The target is the OmpR/PhoB-type domain-containing protein from Sulfitobacter.

Target sequence: MRALPATEESWDVEAYIALRAGLTTSEAQIMRVLFAHDGKIVTRDALSLAVECRPWRYGDRKFDVHVAKIRKKFAQTFASGISVKTIRSSGYMLTTEALGTFNEI
Starting binder, a 76-residue minibinder: QIVVDLILLFLLIMIKRIPKLDEKERKREVRETVEILDEISGSPKKAIEFAENFAEKYGINPEKYKKIIERIKELQ

Predicted structure:
């Protein structure tokens, strides 16, 4: 009988959150960028540069659609413990405020 | 069930933010946490006990993690 090898590369925090919430590859890429900015606002242009290596094109709603799906999947898995806020005219930000702040750990 | 998922989320975020862990140690803690919570089979009581022991291991202020646990219970 063969056992599949375990890989430690799959055990980072962001990968497991994405796995648990059932995020697609595109959704997980966006979530990783938001997570790296630790609750700061990320513009659509910054997301496009990070994910697609190109500036955001005005009127492109792709990130709005992806963020809506991430928000729904996070609500289904983690309730309001983690979410993505859309900051009108600015971009998006990850929030875990419902769990409180971890800055004082 | 939602409590266990929220405890997992709390533990994963805590692992990311403990400053004395290097990247190899963080990955080990993630793996061990995921494995233990899987073995607990969705018991909120056992998940809370594991989170309390984890917080004690890393010297997290009991008053602060207790407030977080209370918030988790309120979110369901």

Every structure and every outcome below is computed; nobody has made these binders or tested them at the bench.

Trial 1 makes two replacements in the starting design, D5N+K64I. Binder D5, on helix 1, forms a salt bridge with target R20 and packs on target F78. Binder K64, on helix 4, only just reaches target E104. My guess is that D5N+K64I strengthens predicted binding, and the pair is carried forward. N5 now hydrogen-bonds to the backbone of target T77 while packing on T77 and F78, and I64 packs on E104. Binder D38 takes over the salt bridge with R20, so that charge probably still has a partner. The two replacements' shares cannot be separated.

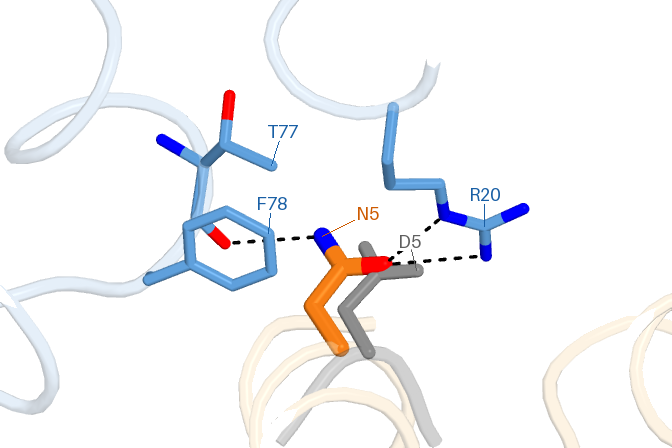
Close-up of D5N near target residues R20, T77 and F78, with the old side chain in gray, the new one in orange and the target in blue. Each close-up shows one of several predicted models, with close polar atoms joined by dashes; the text follows the consensus of the predictions, so the two can differ.

Trial 2 applies V34M+L75F to the incumbent. V34, on helix 2, packs on target W11 and Y16; L75, on helix 4, packs on target S80 and A98. The flag on predicted affinity for V34M+L75F reads flat, so the incumbent stays. M34 keeps Y16 but gives up W11, and F75 moves to A79. The salt bridge from binder D38 to R20 disappears, while N5 gains packing on R20. Such gains and losses may roughly cancel.

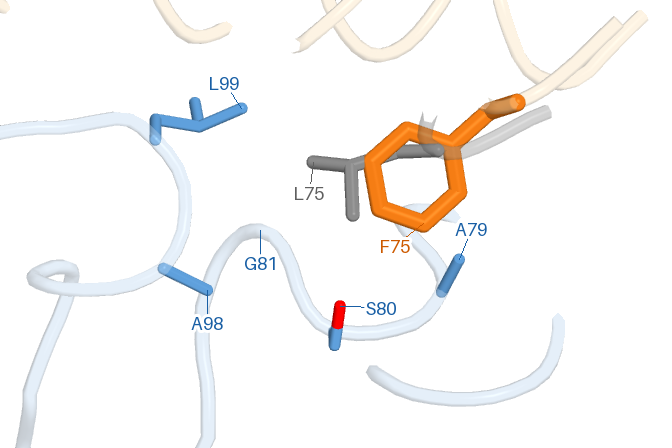
Close-up of L75F near target residues A79, S80, G81, A98 and L99.

Trial 3 tests V4K+K27A+V34Y. V4, on helix 1, has no steady target contact; K27, on helix 2, packs on target W11; V34 packs on W11 and Y16. In the event of V4K+K27A+V34Y, predicted affinity for the target will probably decrease, and by a wide margin. The incumbent stays. K4 sits close to target R20, A27 hardly meets W11, and Y34 packs on target L4, Y16 and R20. Two positive charges near each other probably repel, though the trial cannot isolate K4 as the cause.

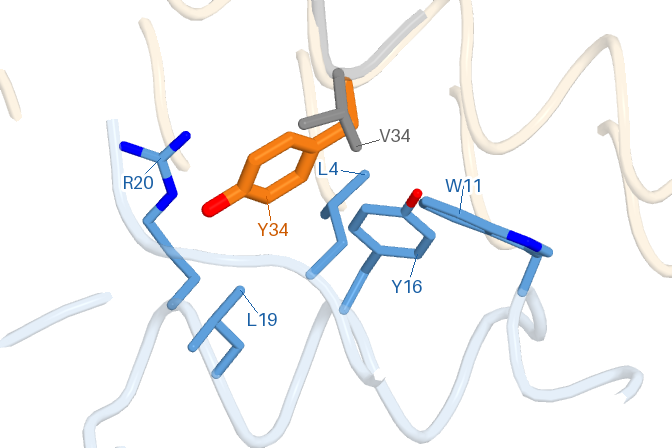
Close-up of V34Y near target residues L4, W11, Y16, L19 and R20.

Trial 4 combines L9Y+K27Y+V34L. L9, on helix 1, packs on target I17, F78, G81, I82 and L99. K27 packs on W11, and V34 on W11 and Y16. The way I see it, L9Y+K27Y+V34L is a large loss for predicted binding, and the incumbent stays. The model settles on no reliable placement for this variant, so there are no new contacts to interpret. A larger, more polar tyrosine may suit the mostly greasy surroundings of L9 poorly, but the other two replacements could also contribute.

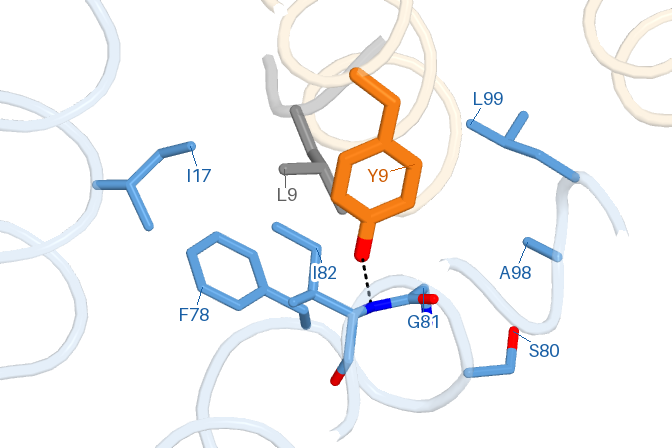
Close-up of L9Y near target residues I17, F78, S80, G81, I82, A98 and L99.

Trial 5 pairs L6M+I72R. L6, on helix 1, packs on target F78, and I72, on helix 4, packs on target L99. L6M+I72R likely disfavors complex formation, a plain predicted loss, and the incumbent stays. M6 still packs on F78, but R72 finds no steady target contact. Nearby on helix 4, I64 loses E104 and L75 loses A98. Exchanging a greasy side chain for a charged one beside L99 is the likelier culprit, although L6M is not cleared.

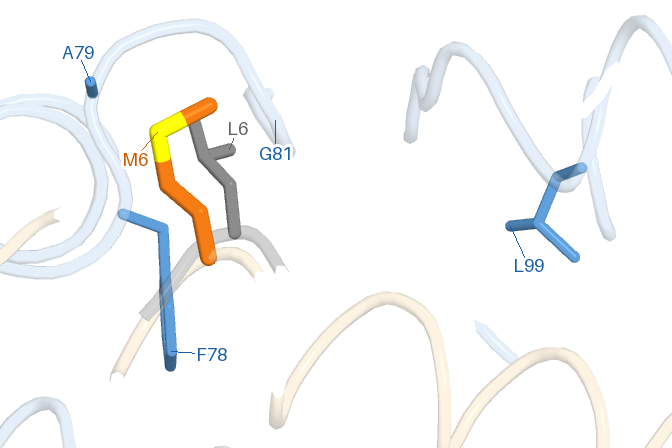
Close-up of L6M near target residues F78, A79, G81 and L99.

Trial 6 brings in I13L+R26K+V34Y. I13, on helix 1, packs on target T96 and F102; R26, on helix 2, has no steady target contact; V34 packs on W11 and Y16. Here's my read on I13L+R26K+V34Y: probably a gain in affinity, as predicted, and all three are carried forward. L13 keeps its partners and adds target F35. Y34 leaves W11 but packs on Y16, L19 and R20, while K26 still touches nothing steadily. The broader packing at 13 and 34 may explain the gain, though V34Y also featured in the losing trial 3, so its company matters.

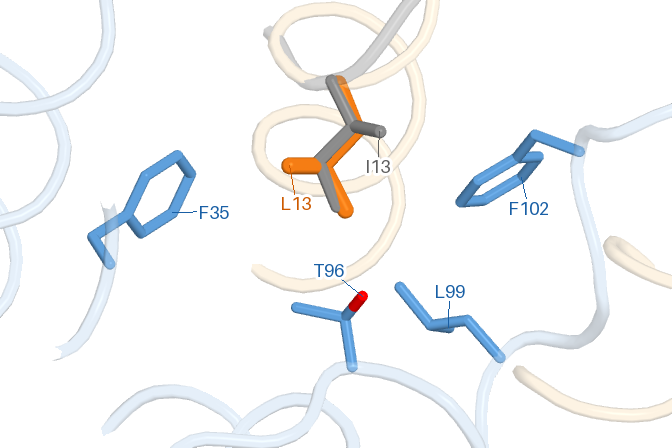
Close-up of I13L near target residues F35, T96, L99 and F102.

Trial 7 makes I18N+V30R. I18, in the loop after helix 1, has no steady target contact; V30, on helix 2, packs on target V13 and Y16. My guess is that I18N+V30R weakens predicted binding severely, and the incumbent stays. N18 still makes no steady contact. R30 hydrogen-bonds to the backbone of W11 and packs on W11 and D12, but the whole pose shifts and N5 no longer packs on T77. The new hydrogen bond apparently does not repay the lost greasy contact with V13 and Y16.

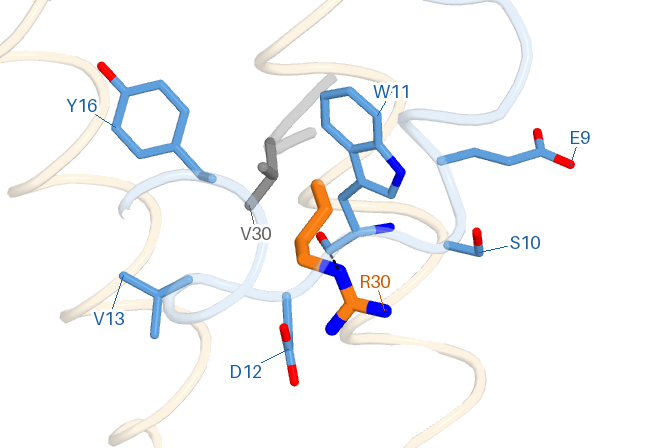
Close-up of V30R in trial 7 near target residues E9, S10, W11, D12, V13 and Y16.

Trial 8 tries L8T+V30R+I40L. L8, on helix 1, packs on target R20; V30 packs on V13 and Y16; I40, on helix 2, has no steady target contact. The predicted affinity flag for L8T+V30R+I40L points down, plainly, and the incumbent stays. T8 turns to Y16, R30 makes only marginal contact with W11, D12 and V13, and L40 remains uninvolved. Smaller, more polar T8 and charged R30 both replace greasy side chains, a likely but unseparated cause.

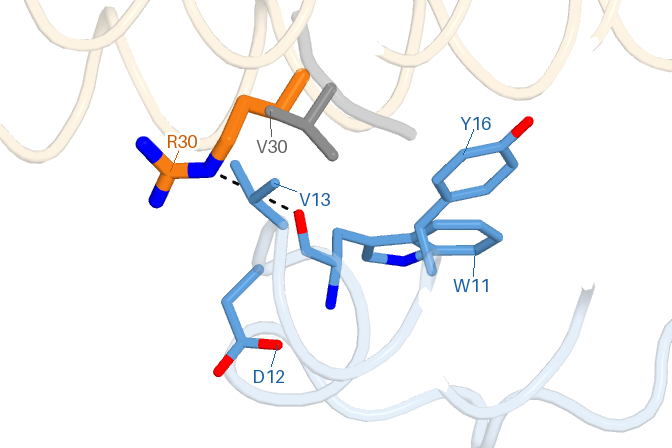
Close-up of V30R in trial 8 near target residues W11, D12, V13 and Y16.

Trial 9 combines L9Y+R17A+R31D. L9 has the same five target partners as before. R17, on helix 1, hydrogen-bonds to the backbone of target F102 and packs on F102 and I105; R31, on helix 2, packs on target E8 and Y16. In the event of L9Y+R17A+R31D, predicted affinity will probably decrease sharply, and the incumbent stays. Again the model offers no trustworthy pose. D31 would bring a negative charge toward E8, a plausible problem, but any of the three could be responsible.

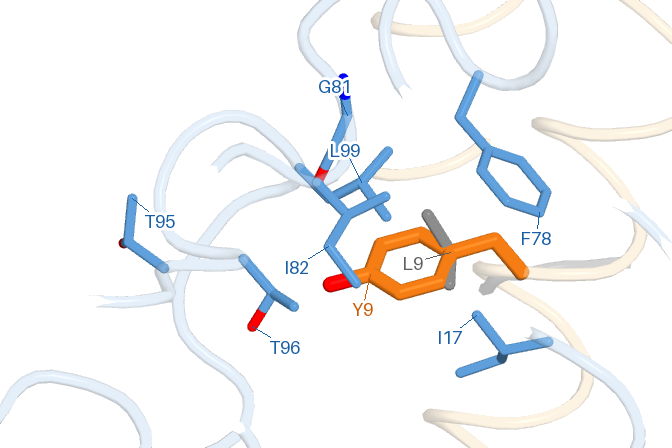
Close-up of L9Y in trial 9, the variant laid onto the earlier design's pose, near target residues I17, F78, G81, I82, T95, T96 and L99.

Trial 10 tests L12M+Y34K+I68Y. L12, on helix 1, packs on target V13; Y34 packs on Y16, L19 and R20; I68, on helix 4, packs on F102. The way I see it, L12M+Y34K+I68Y is a heavy loss for predicted binding, and the incumbent stays. M12 keeps V13. Y68 packs on L99, G100 and F102 and hydrogen-bonds to the backbone of T101, yet K34 retains only Y16. Putting a positive charge where Y34 packed on R20 may outweigh the extra contacts at 68.

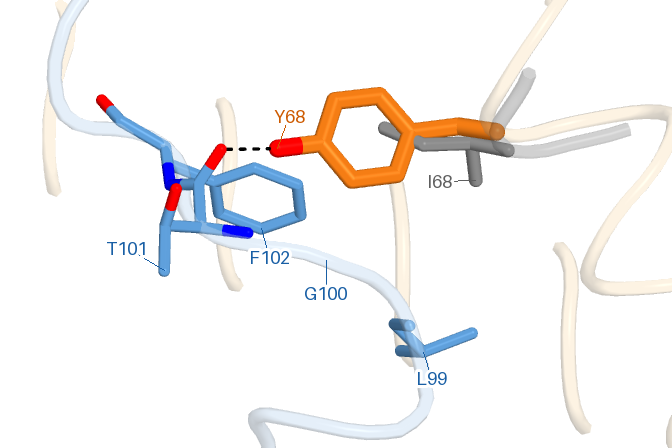
Close-up of I68Y near target residues L99, G100, T101 and F102.

Trial 11 pairs L8T+K20H. L8 packs on target R20, while K20, in the loop after helix 1, has no steady target contact. L8T+K20H likely disfavors complex formation, with a large predicted loss, and the incumbent stays. T8 packs on Y16 instead of R20, and H20 still touches nothing steadily. Binder K16 also loses its salt bridge with target E14 and its packing on F35. Threonine's smaller, more polar side chain is a likely contributor.

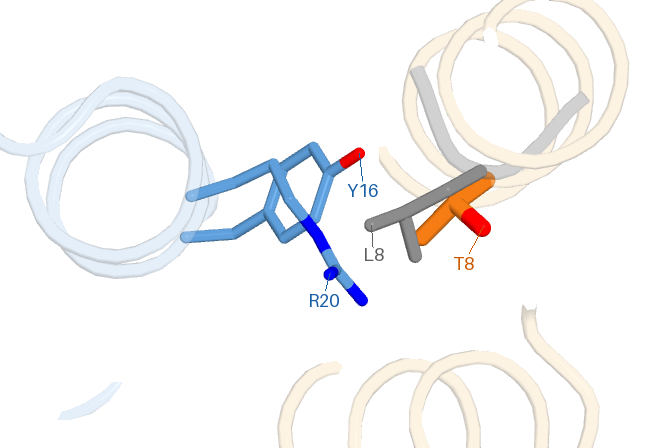
Close-up of L8T near target residues Y16 and R20.

Trial 12 makes L8R+D38M. L8 packs on target R20, and binder D38, on helix 2, forms a salt bridge with the same R20. Here's my read on L8R+D38M: probably a loss in affinity, and a large one by prediction. The incumbent stays. No dependable pose emerges. The pair adds a positive charge near R20 and removes a negative one, so repulsion is a reasonable inference, with the shares unknown.

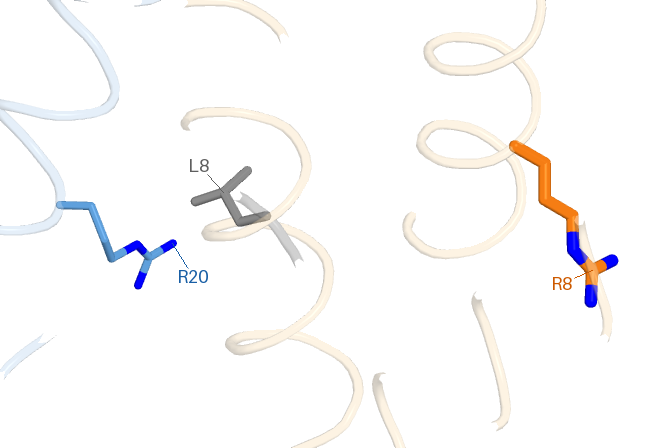
Close-up of L8R, the variant laid onto the earlier design's pose, near target residue R20.

Trial 13 replaces I60V+E74Q. I60, in a loop, and E74, on helix 4, both lack steady target contact. My guess is that I60V+E74Q leaves predicted binding unchanged, and the incumbent stays. V60 and Q74 also stay clear of the target. A few contacts elsewhere fade, including M14 on F102, but positions this remote probably have little direct influence.

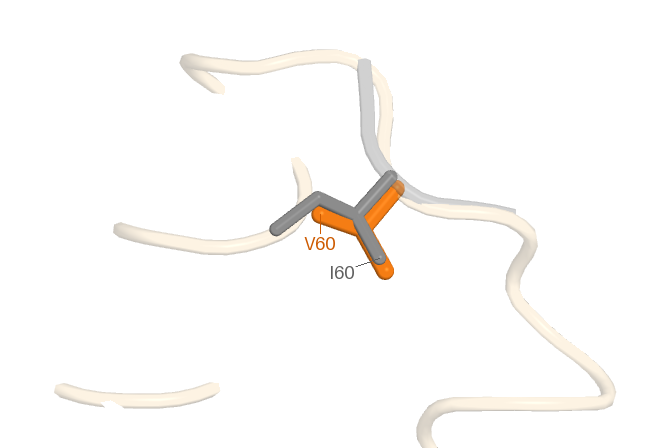
Close-up of I60V, with no target residue close enough to be drawn.

Trial 14 applies L8V+V30R+Y34F. L8 packs on R20, V30 on V13 and Y16, and Y34 on Y16, L19 and R20. The predicted affinity flag for L8V+V30R+Y34F points far down, and the incumbent stays. The pose shifts: V8 packs on Y16, R30 on W11, and F34 on W11 and Y16. Charged R30 again loses its greasy partners, a likely contributor, but the trio cannot be untangled.

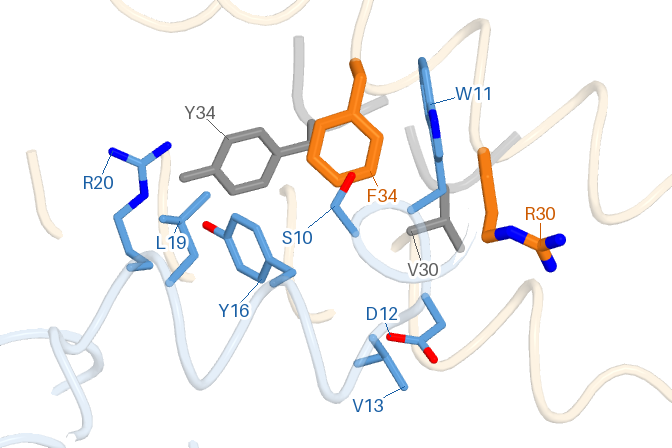
Close-up of Y34F and V30R near target residues S10, W11, D12, V13, Y16, L19 and R20.

Trial 15 combines L8I+F10I+R31A. L8 packs on R20; F10, on helix 1, packs on target F102; R31 packs on E8 and Y16. In the event of L8I+F10I+R31A, predicted affinity will probably decrease greatly, and the incumbent stays. The pose shifts, with I8 on Y16, I10 on L99 instead of F102, and A31 out of steady contact. Alanine is too small and uncharged to replace what R31 offers E8, one probable cause among three.

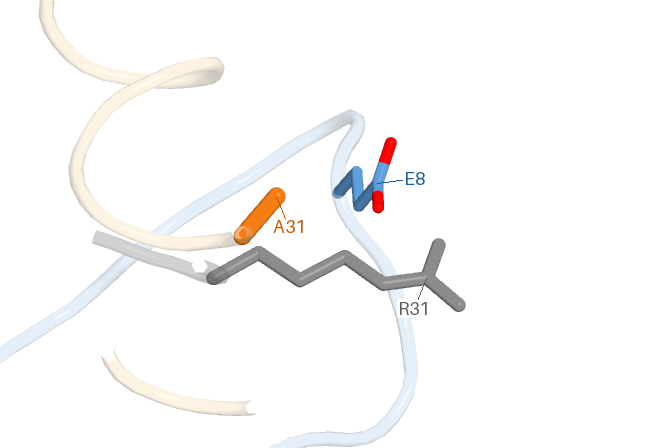
Close-up of R31A, the old binder laid onto the new pose, near target residue E8.

Trial 16 tests L9M+K27I+R31F. L9 packs on I17, F78, G81, I82 and L99; K27 on target S10 and W11; R31 on E8 and Y16. The way I see it, L9M+K27I+R31F is a large loss for predicted binding, and the incumbent stays. M9 keeps every partner but L99, I27 packs on E8 and W11, and F31 has no steady contact. With both positive charges gone from the neighborhood of E8, lost attraction may contribute.

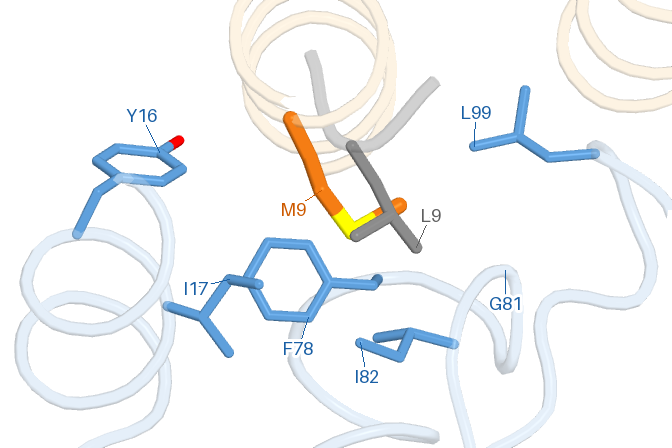
Close-up of L9M near target residues Y16, I17, F78, G81, I82 and L99.

Trial 17 pairs L9I+N61K. L9 has its usual five partners, and N61, in a loop, has no steady target contact. L9I+N61K likely disfavors complex formation, by a wide predicted margin, and the incumbent stays. I9 keeps I17, F78 and I82 but loses G81 and L99; K61 still contacts nothing steadily. The differently branched isoleucine probably fits this pocket less well, though N61K is not strictly excluded.

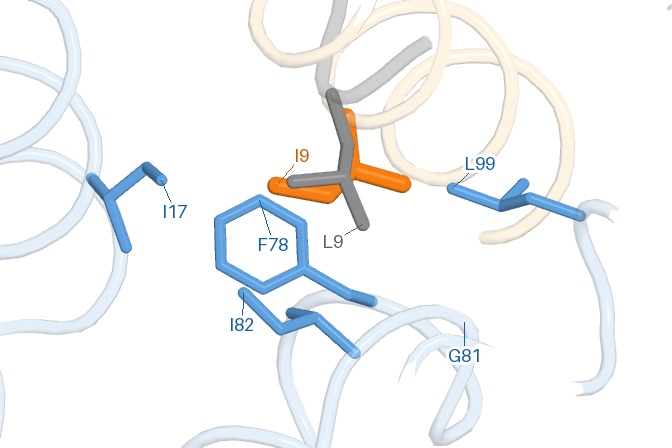
Close-up of L9I near target residues I17, F78, G81, I82 and L99.

Trial 18 makes N5S+V30P. N5 packs on R20, T77 and F78 and hydrogen-bonds to the backbone of T77; V30 packs on V13 and Y16. Here's my read on N5S+V30P: probably a severe loss in affinity, by prediction, and the incumbent stays. The model finds no convincing pose. Proline tends to disrupt a helix, which may matter at 30, but the shorter S5 is a second suspect.

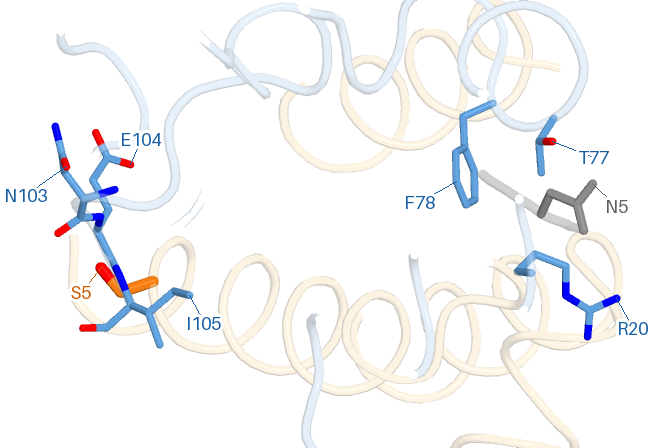
Close-up of N5S, the variant laid onto the earlier design's pose, near target residues R20, T77, F78, N103, E104 and I105.

The overall best is therefore the design from trial 6, carrying D5N, K64I, I13L, R26K and V34Y. It is predicted to bind far better than the start, with a confidently modelled interface.

Final binder: QIVVNLILLFLLLMIKRIPKLDEKEKKREVRETYEILDEISGSPKKAIEFAENFAEKYGINPEIYKKIIERIKELQ

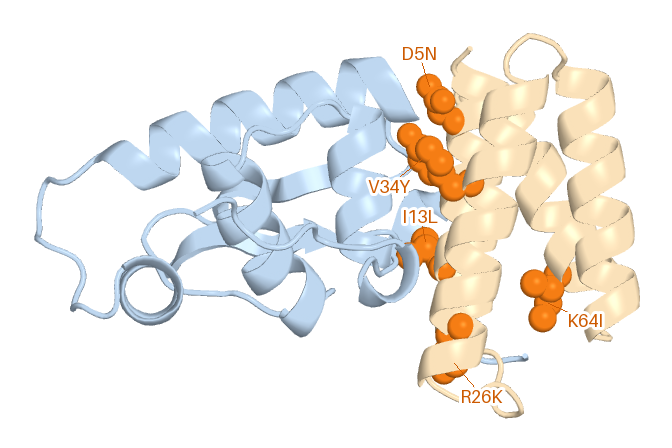
The whole final complex, with the target in pale blue, the binder in pale orange and the side chains that differ from the start as orange spheres.

What the predictions favor is a greasy core on helix 1, with polar and charged contacts around it. Position 9 wants leucine against I17, F78, G81, I82 and L99: tyrosine, methionine and isoleucine all came with large losses. Leucine is also favored at 8, where threonine, valine, isoleucine and arginine all accompanied losses, and at 13, where it reaches F35, T96 and F102. Asparagine suits 5, beside T77.

On helix 2, keep valine at 30; arginine and proline never came with a gain. Tyrosine at 34 belongs to the best design, but its benefit is not isolated. Arginine at 31 suits E8 better than aspartate, alanine or phenylalanine appear to, and lysine at 27 is the safer choice. An acid at 38 can pair with R20, though trial 2 lost that bridge without a clear penalty. On helix 4, avoid a charge at 72, beside L99. Most of these replacements were made in company, so the lessons are leanings, firmest where several variants agree. Above all, avoid adding positive charge near R20 or trading core leucines for poorer fits, and expect little from positions such as 60 and 74 that never meet the target.